Changing an antibody against a Halarsenatibacter silvermanii transcriptional regulator

The surface our antibody covered was a patch of helices and short loops, where aromatic and aliphatic side chains lay among charged ones. It belonged to an XRE-family helix-turn-helix DNA-binding regulator from Halarsenatibacter silvermanii.

The target sequence: MYYYYQKNRLDNLIKHRVERGLTQQDMADYLGMGRSTYQRKEYGENQFLLNESIILMLFFGEPFMDLFGDLFESFARMEVDKNS

The starting antibody Fv: VH: QVQLVESGGGVVQPGRSLRLSCAASGFRFKIYIMHWVRQAPGKGLEWVAIIDHFGKEKYYADSVKGRFTISRDNSKNTLHLQMNSLRAEDTAIYYCAREEILTWTLEPSHALDVWGQGTTVTVSS VL: QSVLTQPPSVSEAPRQRVTISCSGSSSNIGSNGVNWYQQFPGKAPKLLIYYNNQRASGVSDRFSGSKSGTSASLAISGLQSEDEAYYYCAAWDSSTNSVVFGGGTKLTVL

Structure prediction before any mutation:
């Protein structure tokens, strides 16, 4: 892990959470995990499980791309770097 | 301490309106789905309405559709029930109730784990 | 007329076991979890069992729930006088997008 391509924070997820006045602790409580575990996933340091992602889609009432589109953006950025 | 306290009940004539309120304390109100349930004198429980976390989805019992509106104010930790065109059959104790969060399944529980003490609505001539 | 059917009353001697039945349809009990509530006169209901067989926090292991097809059952073992109350089953009904309750069962401890 000596070359660490900066993992994308889930800025869309953060935006939806903050707009609704929710703390990371609130989200952690809703998902049944610790706050630091949630924080690492929200910051892109760890990945959400598929089940957790679906729960978040249902909770916010938002499509996958509206919450997790930053992951797609990270993939597109990695493809550009490979070609250059 | 987790608590729900209803208010706004009273005696009104048919065709009039009332607005019920439910004050939540001791828990993070905004992450819970909320319900209204009523109980007519000497009768069983009758579900009235449900509202999701942010008020995007609302469902009502057929007996109250078009007359009642459920709403919530997450900044004030309050749930509301606007009751219009009241009828004698709406006479009941009205309970505010919190839906339990299940972290181990995708299915909503629709299980009401916290109830208020209720507020009485009487509709009579 | 309740959507879910419960017996109006049941009775049994102290320390014995009683079951309370709840009969519904494919759109409610058949497709969704069943919840059970206890209500003493003049008090708000209390959740006992959720998602068919899960006990709510603080509920004695003398209470248990089960579901088979479109029917559910609440069992109470080691009956005590303080178990005298009304008991309601409930479930989501997917055809009507509503919660449906049983009519309630009065439990008497003889």
């Amino acid at each position: 892990m000596y070359y660490y391509y900066q993992k994308n924070r889930l800025d869309n997820l953060i935006k939806h959470r903050v707009e609704r006045g929710l703390t990371q602790q609130d989200m952690a409580d809703y998902l049944g995990m610790g706050r630091s575990t949630y924080q690492r996933k929200e910051y892109g340091e760890n990945q959400f499980l598929l089940n957790e992602s679906i729960i978040l889609m249902l909770f916010f009432g938002e499509p996958f791309m509206d919450l997790f589109g930053d992951l797609f953006e990270s993939f597109a950025r990695m493809e550009v770097d490979k070609n250059s | 301490q987790v608590q729900l306290v209803e208010s706004g009940g009273g005696v009104v004539q048919p065709g009039r309106s009332l607005r019920l309120s439910c004050a939540a304390s001791g828990f993070r109100f905004k992450i819970y789905i909320m319900h209204w349930v009523r109980q007519a004198p000497g009768k069983g429980l009758e579900w009235v309405a449900i509202i999701d976390h942010f008020g995007k989805e609302k469902y009502y019992a057929d007996s109250v559709k078009g007359r009642f509106t459920i709403s919530r104010d997450n900044s004030k930790n309050t749930l509301h029930l606007q009751m219009n065109s009241l009828r004698a059959e709406d006479t009941a104790i009205y309970y505010c109730a919190r839906e339990e969060i299940l972290t181990w399944t995708l299915e909503p529980s629709h299980a009401l784990d916290v109830w208020g003490q209720g507020t009485t609505v009487t509709v009579s001539s | 007329q309740s959507v879910l059917t419960q017996p109006p009353s049941v009775s049994e001697a102290p320390r014995q076991r009683v079951t309370i039945s709840c009969s519904g349809s494919s759109s409610n009990i058949g497709s969704n979890g069943v919840n059970w509530y206890q209500q003493f006169p003049g008090k708000a209901p209390k959740l006992l069992i959720y998602y068919n067989n899960q006990r709510a926090s603080g509920v004695s292991d003398r209470f248990s729930g089960s579901k088979s097809g479109t029917s559910a059952s609440l069992a109470i073992s080691g009956l005590q006088s303080e178990d005298e109350a009304y008991y309601y089953c409930a479930a989501w009904d997917s055809s009507t997008n509503s919660v449906v309750f049983g009519g309630g069962t009065k439990l008497t401890v003889l």

H: marks the antibody's heavy chain and L: its light chain, while target residues carry no prefix; numbering is sequential along each chain. Every structure and every shift in binding came from computer prediction, and none was measured.

1. We began with K to M at position H:30, F to Y at H:54 and L to T at H:106. H:K30 had hydrogen-bonded to the G21 backbone and touched L22, H:F54 had rested against R20, L22, F59 and F60, and H:L106 against N51, I54 and I55. With these changes, predicted binding went down sharply. No reliable pose emerged, and no single change could be blamed.

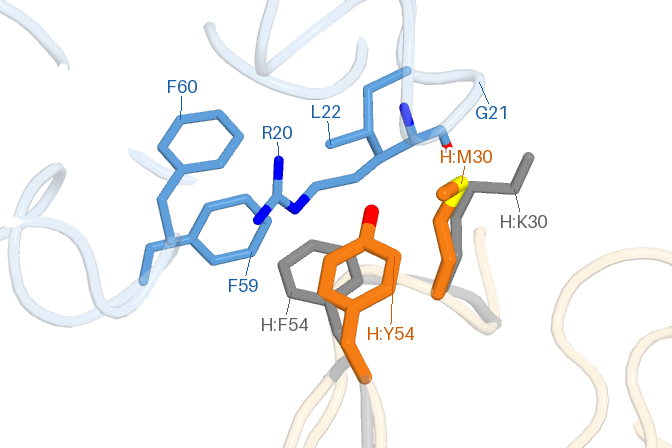
H:F54Y and H:K30M overlaid on the earlier pose near R20, G21, L22, F59 and F60, with old side chains gray, new ones orange and the target blue. Each close-up shows one of several predicted models, with close polar atoms joined by dashes; the description keeps to bonds found in a majority of the models.

2. Next came R to K at position H:28, H to V at H:53 and T to L at H:103. H:R28 had formed a salt bridge with D26, H:H53 had hydrogen-bonded to Y30 and contacted F59, and H:T103 had touched L31 and G32. With these introduced, computed affinity fell steeply. The complex could not be placed confidently; losing the histidine's hydrogen bond was one possible cause.

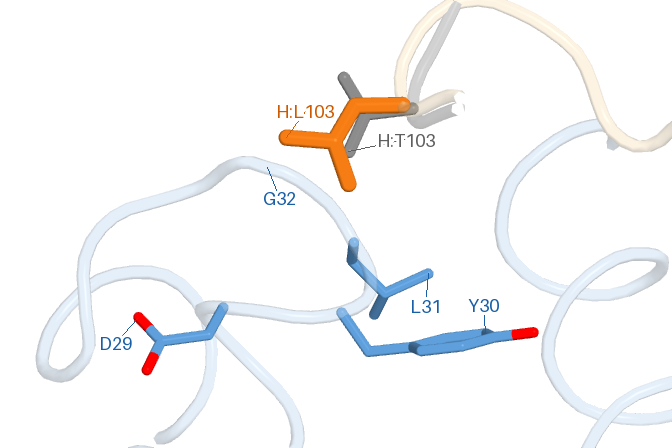
H:T103L overlaid on the earlier pose beside Y30, L31 and G32.

3. This mutant carried L to I at position H:106, the CDR-H3 residue lying against N51, I54 and I55. Its affinity was estimated to be higher than that of the running best, and it took over. The isoleucine kept a hydrophobic contact with I54. Its branching may have suited that helix, although the contacts alone did not explain the gain.

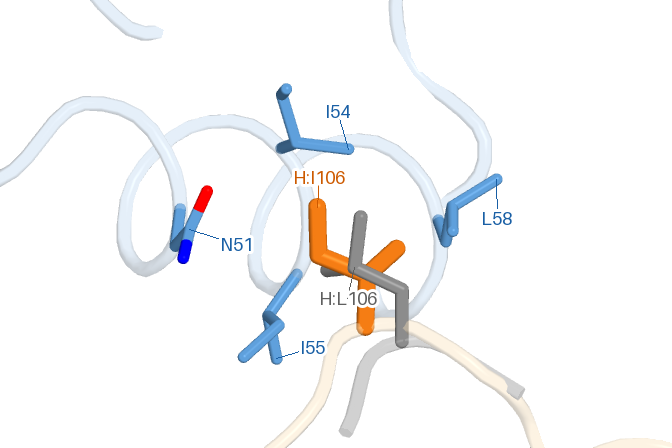
H:L106I beside N51, I54, I55 and L58.

4. Here we had I to Q at position H:31, H to M at H:53 and F to L at H:54. The old residues had all touched F59, with H:I31 and H:H53 also meeting Y30. Judged against the running best, the modelled hold was far looser. There was no trustworthy pose, perhaps because the aromatic patch had lost several partners at once.

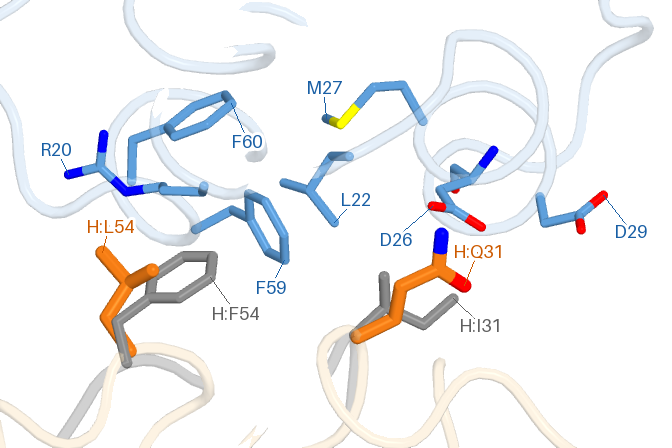
H:F54L and H:I31Q overlaid on the earlier pose near R20, D26, F59 and F60.

5. Then came F to T at position H:54, where the CDR-H2 ring had sat against R20, L22, F59 and F60. With this change alone, predicted binding went down a long way, and no dependable pose remained. A small, polar threonine probably could not cover that broad, largely nonpolar surface.

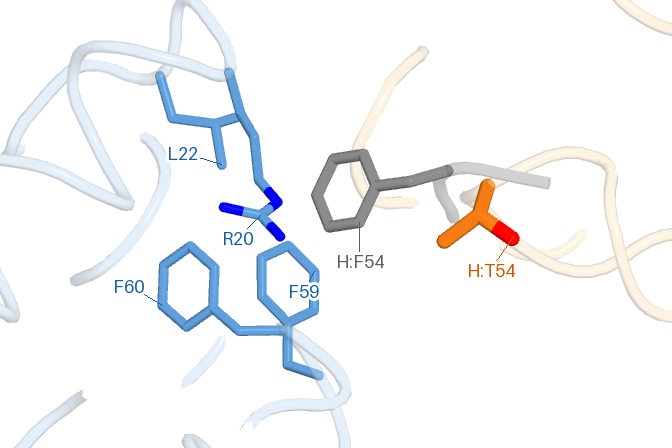
H:F54T with R20, L22, F59 and F60.

6. This mutant combined R to I at position H:28, F to L at H:54 and T to I at H:105. These replaced the salt-bridge partner of D26, the ring against F59 and F60, and a threonine that only grazed I55. Once they were introduced, computed affinity fell heavily. The pose was uncertain, and losing either the charge or the ring might have been responsible.

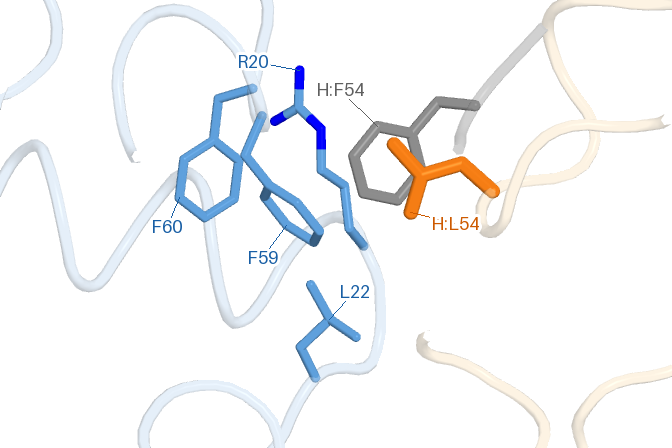
H:F54L with R20, L22, F59 and F60.

7. We turned to I to L at position H:31, in CDR-H1, which had leaned on Y30 and F59. Estimated affinity was far higher than that of the running best, and we carried the leucine forward. It kept those partners and reached D26, perhaps because branching farther from the backbone fitted better. H:K30 also gained a hydrogen bond to the R20 backbone and H:K56 a contact with G61, while H:F54 lost L22.

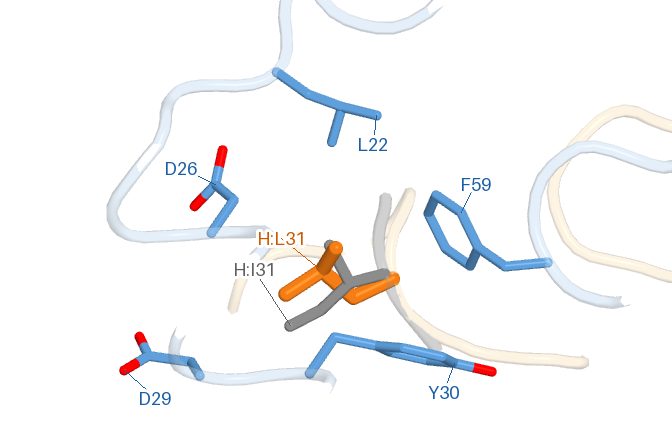
H:I31L among D26, Y30 and F59.

8. At the same position, H:31, came L to Y, replacing the leucine among D26, Y30 and F59. Against the running best, the predicted hold was much looser. No convincing pose formed. A site that distinguished leucine from isoleucine may have had no room for a rigid ring.

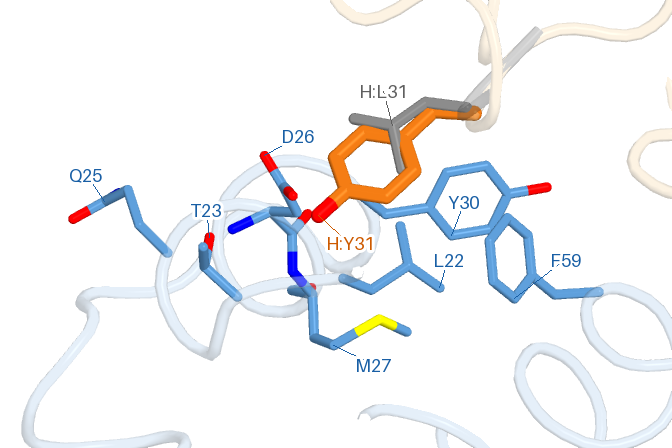
H:L31Y overlaid on the earlier pose near D26, Y30 and F59.

9. Next was H to K at position H:53, whose ring had touched Y30 and F59 and hydrogen-bonded to Y30. On making this change, we saw predicted binding go down sharply. The pose became unreliable. A flexible, charged lysine presumably could not reproduce the histidine's combination of flat packing and a directed hydrogen bond.

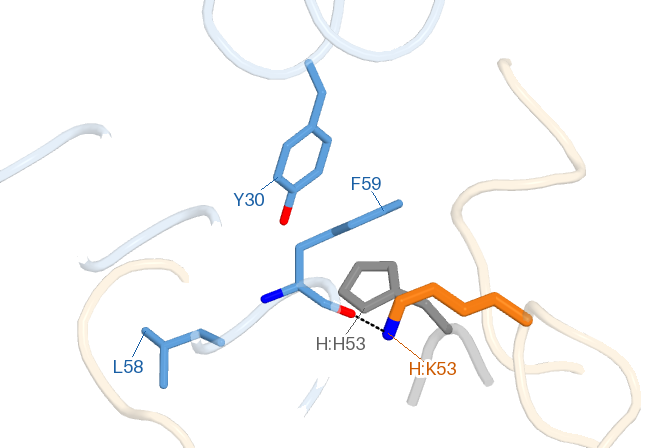
H:H53K with Y30, L58 and F59.

10. In CDR-H3 came I to F at position H:101, W to Q at H:104 and H to Y at H:110. H:I101 had touched Y30; the others had made no lasting target contact. With these introduced, computed affinity rose, and all three joined the running best. H:F101 lay against D29 and Y30, H:Q104 hydrogen-bonded to the backbone of L31 and G32, and H:Y110 still made no stable contact. H:K56 lost a backbone bond to F60, and H:I106 a contact with I55. Broader packing or the new hydrogen bonds may have helped, but neither was isolated.

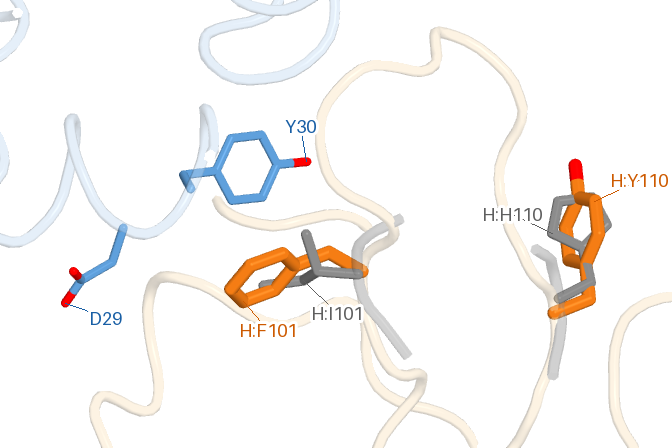
H:I101F and H:H110Y, with the target's D29 and Y30.

11. We then had K to F at position H:30, where lysine had touched L22 and hydrogen-bonded to the backbone of R20 and G21. Affinity was estimated to be far lower than that of the running best. The ring rested on G21 and L22 but could not donate those hydrogen bonds, suggesting that packing was no substitute for them.

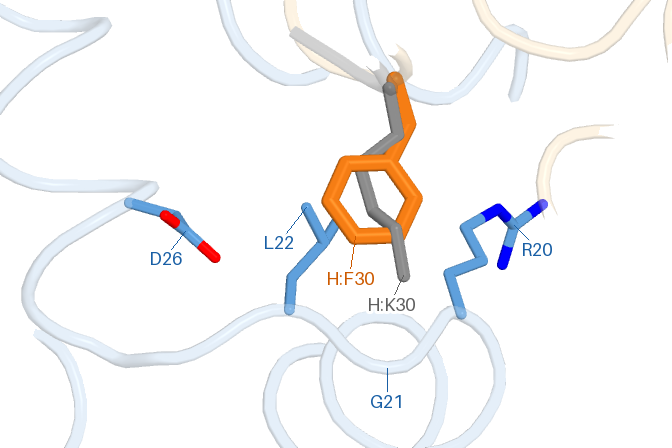
H:K30F beside R20, G21 and L22.

12. This mutant had F to W at position H:54, then in contact with R20, F59 and F60. Its modelled hold was neither appreciably firmer nor looser, so phenylalanine stayed. Tryptophan kept those partners, reached L22 and hydrogen-bonded to the F59 backbone. Those gains may have been offset as H:K30 lost its bond to G21, H:H53 its packing with Y30, and H:K56 its packing with G61.

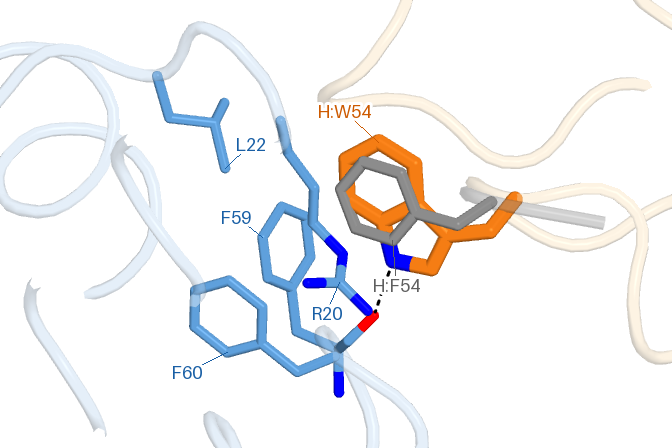
H:F54W among R20, L22, F59 and F60.

13. Then came K to R at position H:56. The lysine had formed a salt bridge with E62 and hydrogen-bonded to the G61 backbone, close to the like-charged R20. With this change, predicted binding stayed about level, and lysine remained. Arginine traded those bonds for ones to the backbone of F59 and F60, while H:H53 and H:F54 lost some packing, apparently an even exchange.

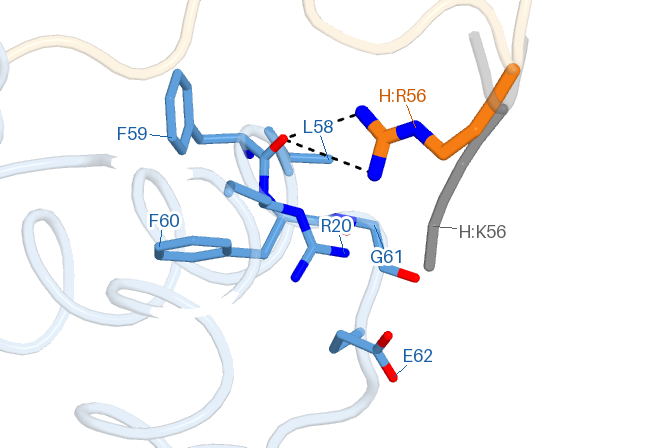
H:K56R near R20, F59, F60, G61 and E62.

14. Next was T to E at position H:105, which had only brushed I55. With glutamate introduced, computed affinity held roughly steady, and the running best stood. The new side chain also just skimmed I55, though H:Q104 lost its bond to G32. This position was probably too peripheral for the charge to matter much.

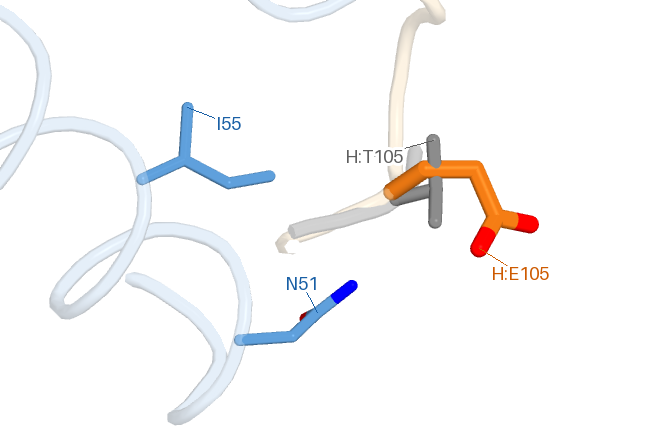
H:T105E near N51 and I55.

15. This mutant brought R to N at position H:28, K to Q at H:56 and I to S at H:106. The old residues had formed salt bridges with D26 and E62 and packed against N51 and I54, respectively. Estimated affinity was far below that of the running best. H:N28 hydrogen-bonded to D26, H:Q56 scarcely reached R20 and F60, and H:S106 lost steady contact. Lost charge pairing and lost packing could both have contributed.

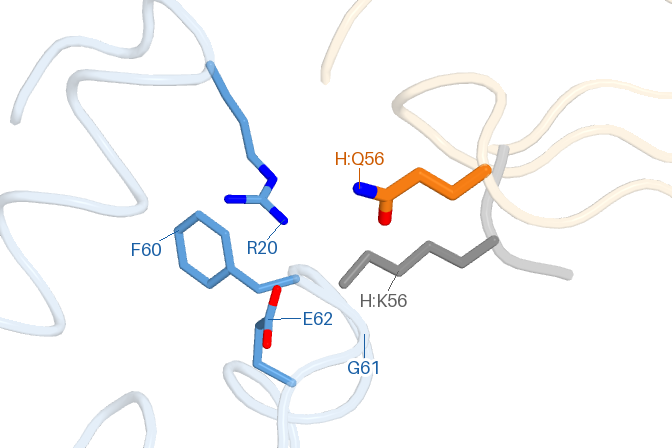
H:K56Q near R20, F60, G61 and E62.

16. Here came R to Y at position H:28, K to Y at H:30 and H to I at H:53. These replaced the polar partners of D26, the R20 and G21 backbone, and Y30. Beside the running best, the predicted hold was far looser. No credible pose was found, plausibly because several polar anchors went together.

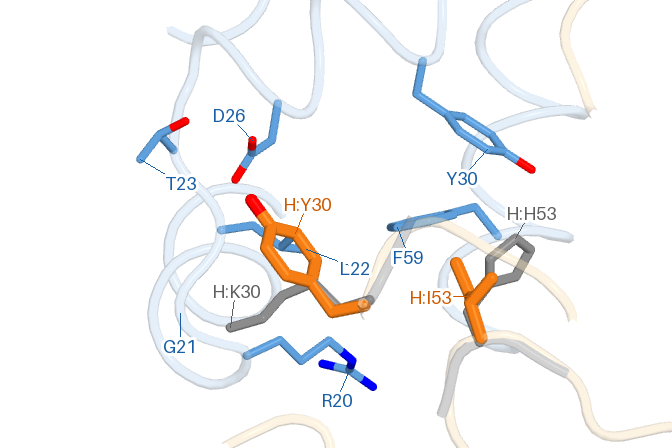
H:K30Y and H:H53I overlaid on the earlier pose near R20, G21, Y30 and F59.

The overall best was mutant 10, carrying H:L31, H:F101, H:Q104, H:I106 and H:Y110. It was predicted to bind far better than the start, with moderate confidence in its interface.

Its sequence: VH: QVQLVESGGGVVQPGRSLRLSCAASGFRFKLYIMHWVRQAPGKGLEWVAIIDHFGKEKYYADSVKGRFTISRDNSKNTLHLQMNSLRAEDTAIYYCAREEFLTQTIEPSYALDVWGQGTTVTVSS VL: QSVLTQPPSVSEAPRQRVTISCSGSSSNIGSNGVNWYQQFPGKAPKLLIYYNNQRASGVSDRFSGSKSGTSASLAISGLQSEDEAYYYCAAWDSSTNSVVFGGGTKLTVL

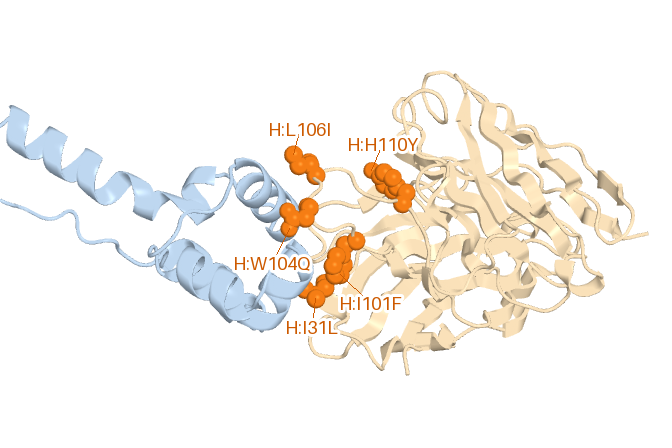
The final complex, with the target pale blue, the binder pale orange and side chains differing from the start as orange spheres.

So what did this target want? The predictions favored heavy-chain contacts centred on Y30, F59 and F60: leucine at H:31, histidine at H:53, and phenylalanine or tryptophan at H:54. Around these, they favored lysine at H:30 for the backbone of R20 and G21, lysine or arginine at H:56, and isoleucine at H:106 against I54. Arginine at H:28 facing D26, threonine at H:103, and the H:F101 and H:Q104 pair also belonged to the best predicted interface, though none was tested alone. The changes to avoid, on these predictions, were tyrosine at H:31, lysine at H:53, threonine at H:54, and trading the hydrogen bonds of H:30 for a nonpolar ring.